The target was a thioesterase family protein from Campylobacter sputorum.

Target sequence: MSSDIENLENDDQTSELMEKWEVIRGDLKFECIIKSSLCGYIVEIDKNSAKSILNTNMDMKIDNENLIDVSFLFMAANYCAYAAINEKYLVTIGVKISFLAHPKLGDVIDFVATSNFEESKKREVRVVGTIKDIKIFDAVYQILILEDHVLRIKEKLTKKATKNNDKED

Starting binder sequence: ETLVQRAFRAAEKGEAAVAAAGENSGSPRIKRIKSLIRSVVATLFQAKDLRNEPEEVQAVAVNQLREKTEELEEAIAQ

Predicted starting complex, target first:
């Protein structure tokens, strides 16, 4: 069983074939260092849309009945939503989620994210998740496109407030 | 033939079927084949990423790859 997976590195033909497919993963402008095995694999990016695949694994189960914790659905859908916008600095500020069914370990979830077309810095992205074409997740993410990293913006606002107080005093 | 080789061959056959469809590339069958190709490829990358994990973790990934490969093969064969 494990030998099938190890053959990926020891088979020159397989290695070349895997490299051929890396191109379809698309370029992301925002940084995400969370492992793809936890947040999913982006498999398509178009203008205002993206598709990803979440392959549930042992690190996502919450109990011995192999129920998948819904926080992983939220995280994977959020990642897909970011890819649908694909800007450098993004922050999620709200979400409305319907968990229509709960995945079991081994389920493979397809996410499709569609962003609105507005030129606003506040975007609404609908993310639909399916297992074998049955909808199990439906959400609308509210995401801000920022001019700079959210932590750097917070620091600038704190310094501005302190400076204004000093001048008034 | 290993499961990985089978999966990749199915993905290539799927791409060939999509290319052969030409103007019919918008049909429900072709859209499903495109989707299954993406799922098989994503599952191959996950299997690679998990290759050094305990056997029970790998077994889940292997089963996912087998199932998606079979779905793709069935969609191509319609």
């Amino acid at each position: 069983m494990s030998s099938d997976i190890e053959n990926l590195e020891n088979d020159d033909q397989t290695s070349e074939l895997m490299e051929k497919w890396e191109v379809i993963r698309g370029d992301l402008k925002f940084e995400c260092i969370i492992k793809s095995s936890l947040c999913g694999y982006i498999v398509e990016i178009d203008k205002n849309s993206a598709k990803s695949i979440l392959n549930t694994n042992m690190d996502m189960k919450i109990d011995n009945e192999n129920l998948i914790d819904v926080s992983f659905l939220f995280m994977a859908a959020n990642y897909c939503a970011y890819a649908a916008i694909n800007e450098k600095y993004l922050v999620t500020i709200g979400v409305k989620i319907s968990f229509l069914a709960h995945p079991k370990l081994g389920d493979v979830i397809d996410f499709v994210a569609t962003s609105n077309f507005e030129e606003s810095k506040k975007r609404e992205v609908r993310v639909v998740g399916t297992i074998k074409d049955i909808k199990i997740f439906d959400a609308v993410y509210q995401i801000l496109i920022l001019e700079d990293h959210v932590l750097r913006i917070k620091e600038k606002l704190t310094k501005k407030a302190t400076k204004n107080n000093d001048k008034e005093d | 033939e290993t499961l990985v080789q089978r999966a990749f061959r199915a993905a290539e056959k799927g791409e060939a079927a999509v290319a052969a469809a030409g103007e019919n590339s918008g049909s429900p069958r072709i859209k499903r084949i495109k989707s299954l190709i993406r799922s098989v490829v994503a599952t191959l990358f996950q299997a690679k990423d998990l290759r050094n994990e305990p056997e029970e973790v790998q077994a889940v990934a292997v089963n996912q790859l087998r199932e998606k490969t079979e779905e793709l093969e069935e969609a191509i064969a319609q």

All structures and effects described here are model predictions, and none has been tested by experiment.

Trial 1 introduced Q5L, I37P and A42F into the starting design, the first template, and was predicted to be strongly deleterious. No reliable binding pose emerged. Binder Gln5 had made no stable contact, while in helix 2, Ile37 had rested on target Trp21 and Ala42 on target Tyr41 and Ile53. Proline may have distorted the helix, or phenylalanine crowded the interface.

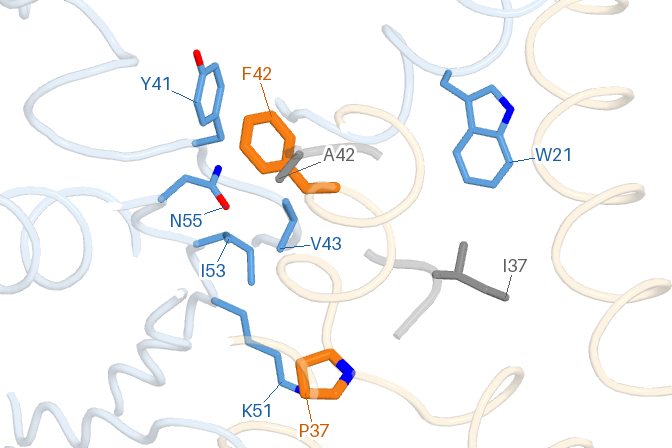
A42F and I37P, overlaid on the earlier pose near target Trp21, Tyr41 and Ile53, with old side chains gray, new ones orange and target residues blue. Only one of the repeated predictions is pictured each time, with dashes for its possible hydrogen bonds; the discussion ignores those that don't recur across predictions.

In trial 2, D49E with Q58F was expected to give a weaker binder. Binder Asp49 had hydrogen-bonded to target Tyr41, which the longer glutamate only grazed. Phe58, in helix 3, kept target Ile5 and exchanged Ser2 for Leu8. Binder Gln46 also lost its bond to the target Asn55 backbone, and the missing hydrogen bonds may have outweighed new salt bridges elsewhere.

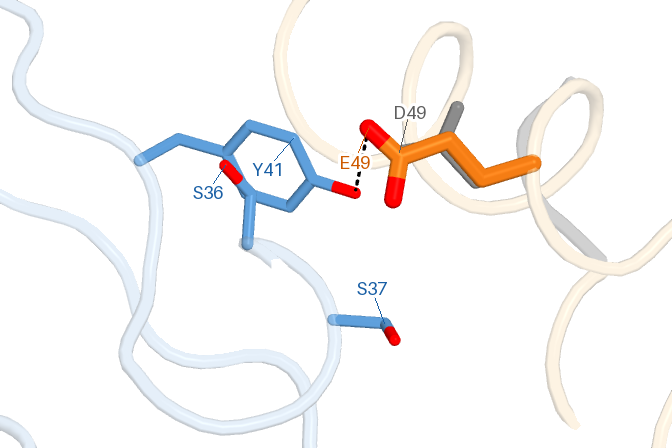
D49E beside target Ser36, Ser37 and Tyr41.

Trial 3, L44S with Q64Y, was predicted to be deleterious. Binder position 44 was marginal to the interface with either side chain. Gln64 in helix 3, however, had hydrogen-bonded to the backbone of target Thr56 and Gly106, whereas tyrosine only leaned on target Val108. Losing that polar anchor was a plausible cause, although serine may also have weakened helix 2.

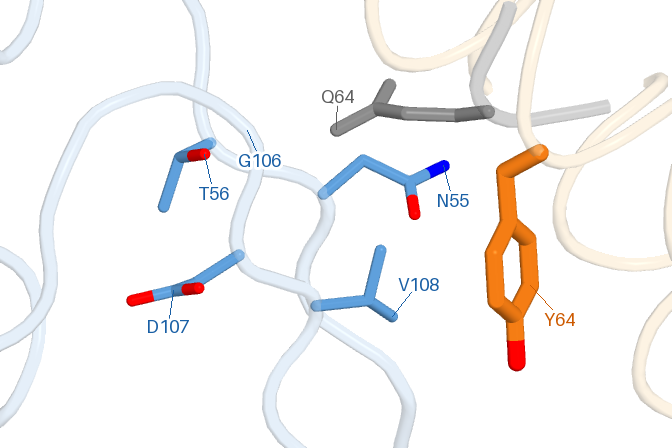
Q64Y near target Thr56, Gly106 and Val108.

Trial 4 paired V4I and F8E in helix 1 and was predicted to be beneficial. The larger Ile4 kept the contact with target Leu8 and also reached Asp11. Glu8 retained phenylalanine's contact with target Leu17, but lost Trp21 and sat near the like-charged Asp11. The gain may have come from added contacts, including a salt bridge from binder Glu15 to target Lys20 and a backbone hydrogen bond from binder Ala42 to target Asn55. This variant became the template.

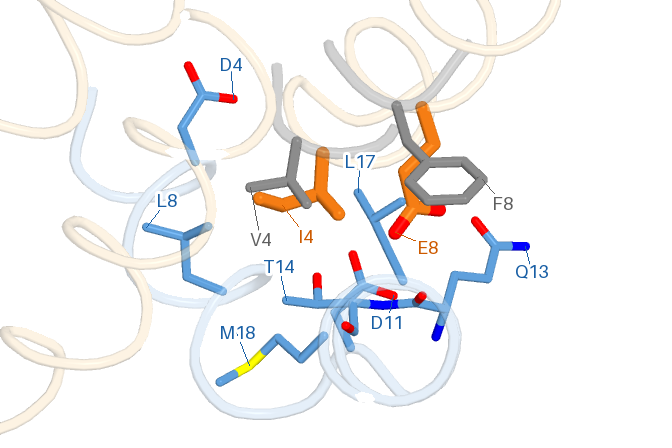
F8E and V4I near target Leu8, Asp11 and Leu17.

P54G, in trial 5, was expected to weaken binding. Neither residue at this loop position made steady contact with the target, but binder Glu67 lost its salt bridge to target Lys132. Flexible glycine may have loosened the loop leading into helix 3.

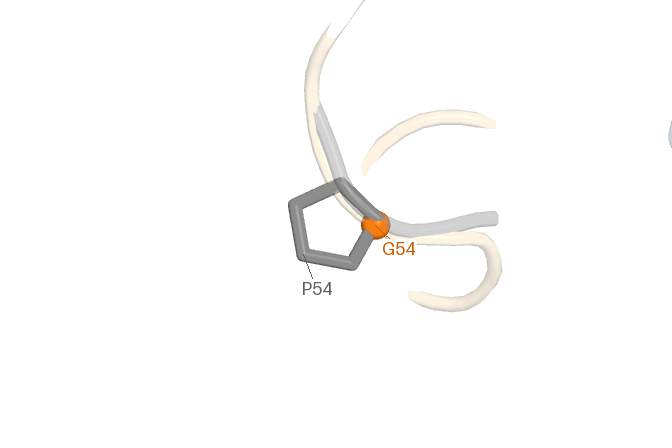
P54G, with no target residue close enough to be drawn.

Trial 6 tested A42L alone, and the prediction was strongly deleterious. Leucine still met target Tyr41 and Ile53 and added Trp21, but the backbone bond to target Asn55 disappeared and the binder shifted. Binder Phe45 lost target Trp21, and the Glu15 salt bridge broke. The site apparently had room only for a small side chain.

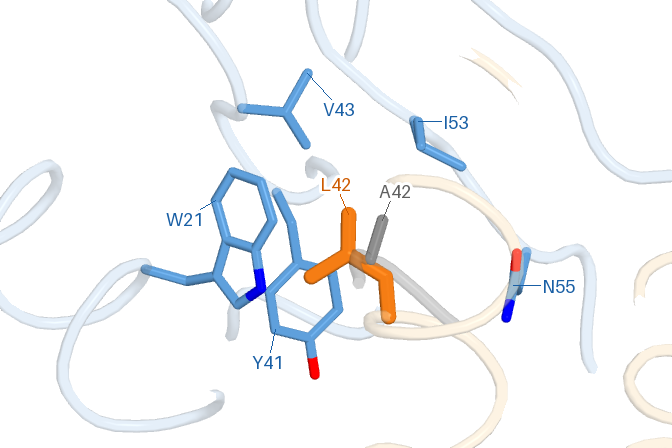
A42L among target Trp21, Tyr41, Ile53 and Asn55.

With V62P, trial 7 was expected to yield a much weaker binder. Valine had packed against target Ile5, which proline hardly reached, and binder Gln58 lost that contact too. Proline lacks a backbone NH and probably disrupted helix 3.

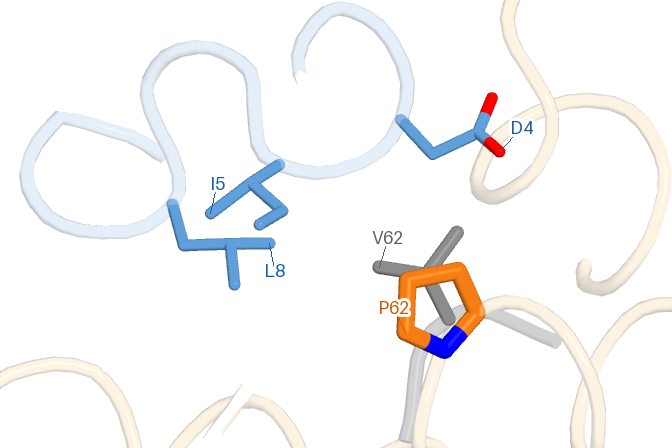
V62P facing target Asp4, Ile5 and Leu8.

Trial 8 combined E56F, Q64Y and E67D in helix 3 and was predicted to be strongly deleterious. The complex could not be modelled with confidence. The changes replaced the residue lying against target Met58, the glutamine bonded to the target backbone and the partner of target Lys132, so no single cause could be assigned.

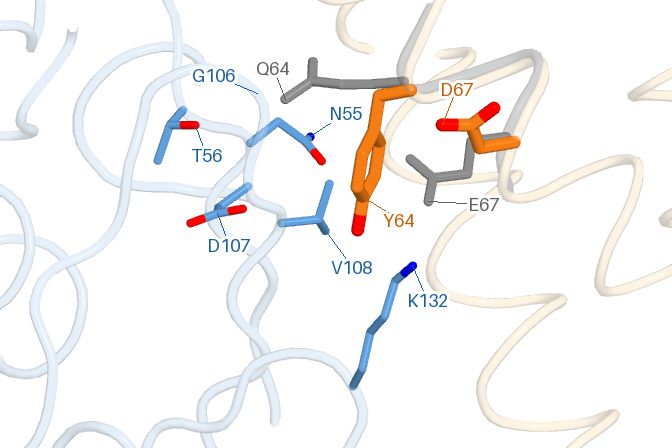
Q64Y and E67D, overlaid on the earlier pose near target Thr56, Gly106 and Lys132.

For trial 9, E8K with N63K, the expectation was a weaker binder. Lys8 turned the like-charge pairing with target Asp11 into a salt bridge but gave up target Leu17. Binder position 63 had no steady contact before or after, and binder Glu67 lost target Lys132. Matching one charge was apparently not enough.

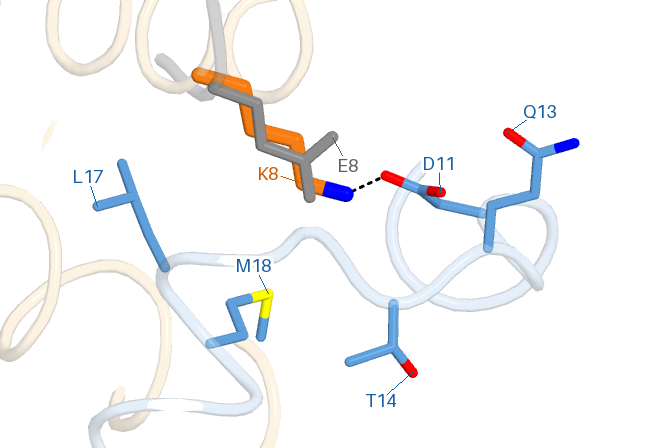
E8K near target Asp11 and Leu17.

Trial 10 joined E8K to Q64K and was predicted to be strongly deleterious. Here Lys8 merely brushed target Gln13. Lys64 hydrogen-bonded to target Asn55 and the Thr56 backbone, but lost the Gly106 bond, perhaps because lysine cannot both donate and accept as glutamine does. Binder Arg38 also lost its salt bridge to target Glu44.

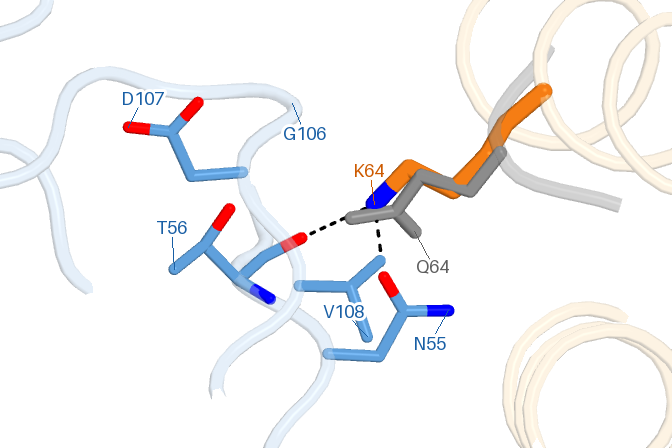
Q64K near target Asn55, Thr56 and Gly106.

In trial 11, F45L was predicted to be beneficial. Like phenylalanine, leucine in helix 2 packed against target Met18, Trp21 and Tyr41, while binder Gln46 lost a hydrogen bond to Tyr41. The contacts did not explain the gain, though a smaller hydrophobic side chain may have fitted more easily. The change was carried into the template.

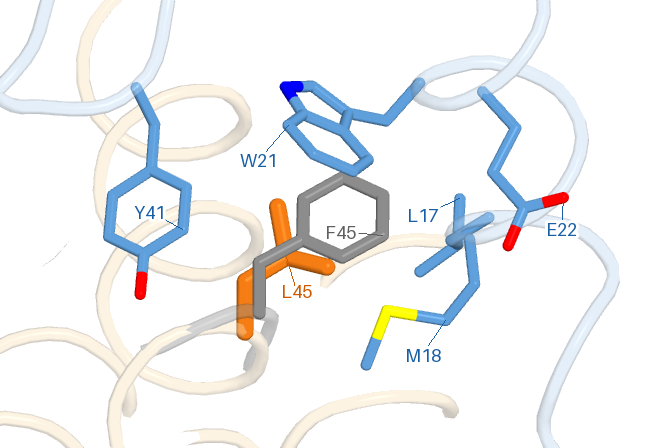
F45L against target Met18, Trp21 and Tyr41.

Trial 12, R32L with Q46R in helix 2, was expected to produce a weaker binder. Binder Arg32 had only skimmed target Asp133, and leucine made no lasting contact. Gln46 had packed against and hydrogen-bonded to target Tyr41 and Asn55, whereas arginine kept only the contact with target Ser37. It may have been too long for the site, and binder Arg38 and Ala42 lost contacts as well.

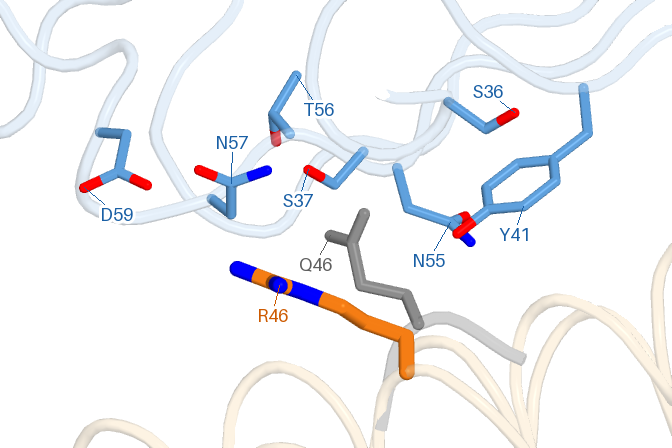
Q46R near target Ser37, Tyr41 and Asn55.

The changes in trial 13, E8D, A19E and Q46N, were together predicted to be beneficial. Binder Glu8, by then hydrogen-bonded to target Thr14, gave way to an aspartate bonded to target Ser15. Position 19 in helix 1 remained without stable contact. Asn46 kept its backbone bond to target Tyr41 and its packing on Tyr41 and Asn55, though not the bond to the Asn55 backbone. Binder Thr43 gained target Val108. The shorter side chains may have allowed a closer fit, but no change was isolated. All three entered the template.

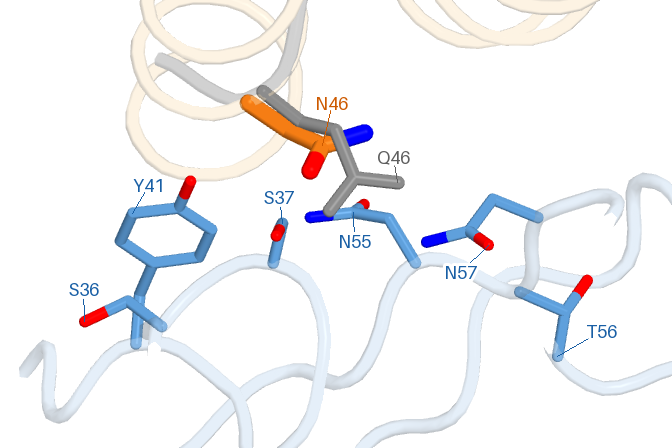
Q46N near target Ser37, Tyr41 and Asn55.

Trial 14 placed E56F and R66V in helix 3 and was expected to give a much weaker binder. No dependable pose was found. Binder Glu56 had lain against target Met58, and Arg66 had formed a salt bridge with target Asp4, which valine could not replace. E56F had also accompanied the lost pose in trial 8, but was never tested alone.

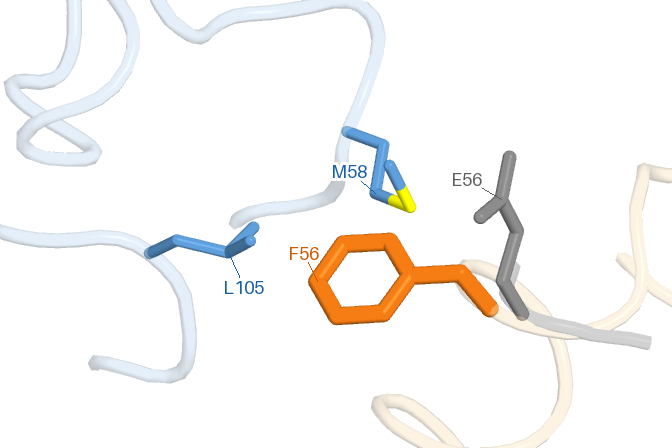
E56F, overlaid on the earlier pose near target Met58 and Leu105.

R38I, E55N and K68L, in trial 15, were predicted to be strongly deleterious. The binder's placement became uncertain. Arg38 had packed against target Val43 and Lys51 and paired with Glu44, while binder Glu55 and Lys68 had touched target Ile5 and Val108, respectively. Removing the arginine's charge was one possible cause.

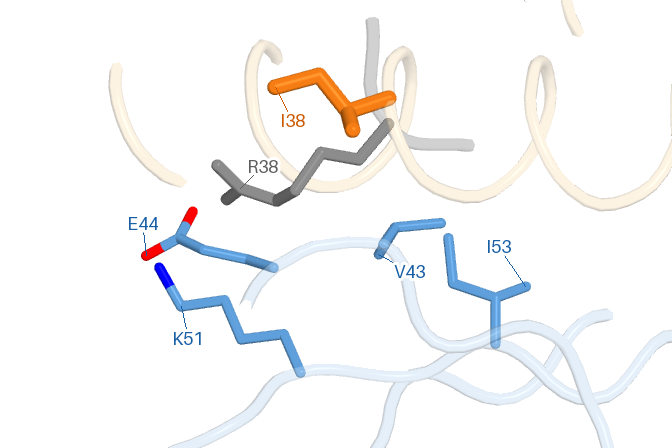
R38I, overlaid on the earlier pose near target Val43, Glu44 and Lys51.

Trial 16 made E55I, A59V and Q64T in helix 3, and a weaker binder was expected. Ile55 kept target Ile5, and Val59 packed more fully on target Met1. Thr64, however, made no bonds to the backbone of target Thr56 or Gly106, probably because it was too short.

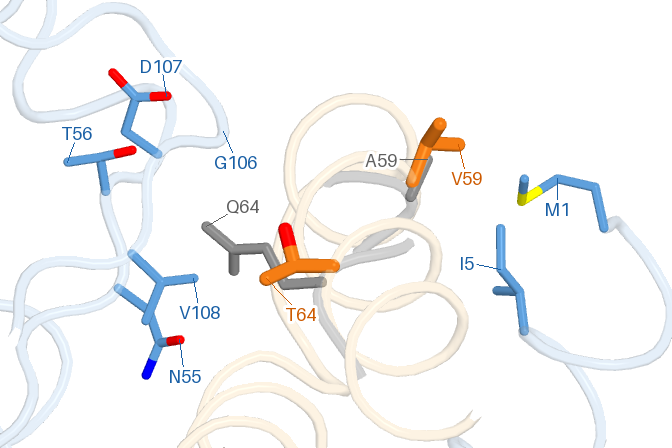
Q64T and A59V near target Met1, Thr56 and Gly106.

The best design was the template from trial 13, carrying V4I, F8D, A19E, F45L and Q46N. It had a confidently modelled interface and was expected to be a much stronger binder than the starting design.

Final binder sequence: ETLIQRADRAAEKGEAAVEAAGENSGSPRIKRIKSLIRSVVATLLNAKDLRNEPEEVQAVAVNQLREKTEELEEAIAQ

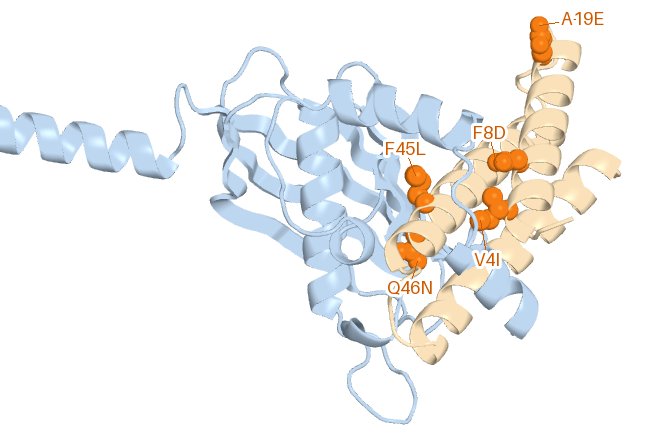
The final complex, with the target pale blue, the binder pale orange and changed side chains as orange spheres.

Against the target surface formed by Met18, Trp21, Tyr41, Ile53 and Asn55, the predictions favored compact side chains in binder helix 2: alanine at 42, leucine at 45 and a short amide at 46. Around these, the best design kept Asp49 bonded to target Tyr41, Arg38 paired with target Glu44, and Arg66 paired with target Asp4. Binder Gln64 appeared to anchor helix 3 to the backbone of target Thr56 and Gly106, since every variant replacing it fared worse, though always alongside other changes. The target's N-terminal helix was best matched by aliphatic residues at binder positions 4 and 62, and designs with an acidic residue at binder position 8 outperformed those with lysine. The predictions argued against bulk at 42, proline within the helices, glycine in place of Pro54 and, less certainly, phenylalanine at 56 or arginine at 46.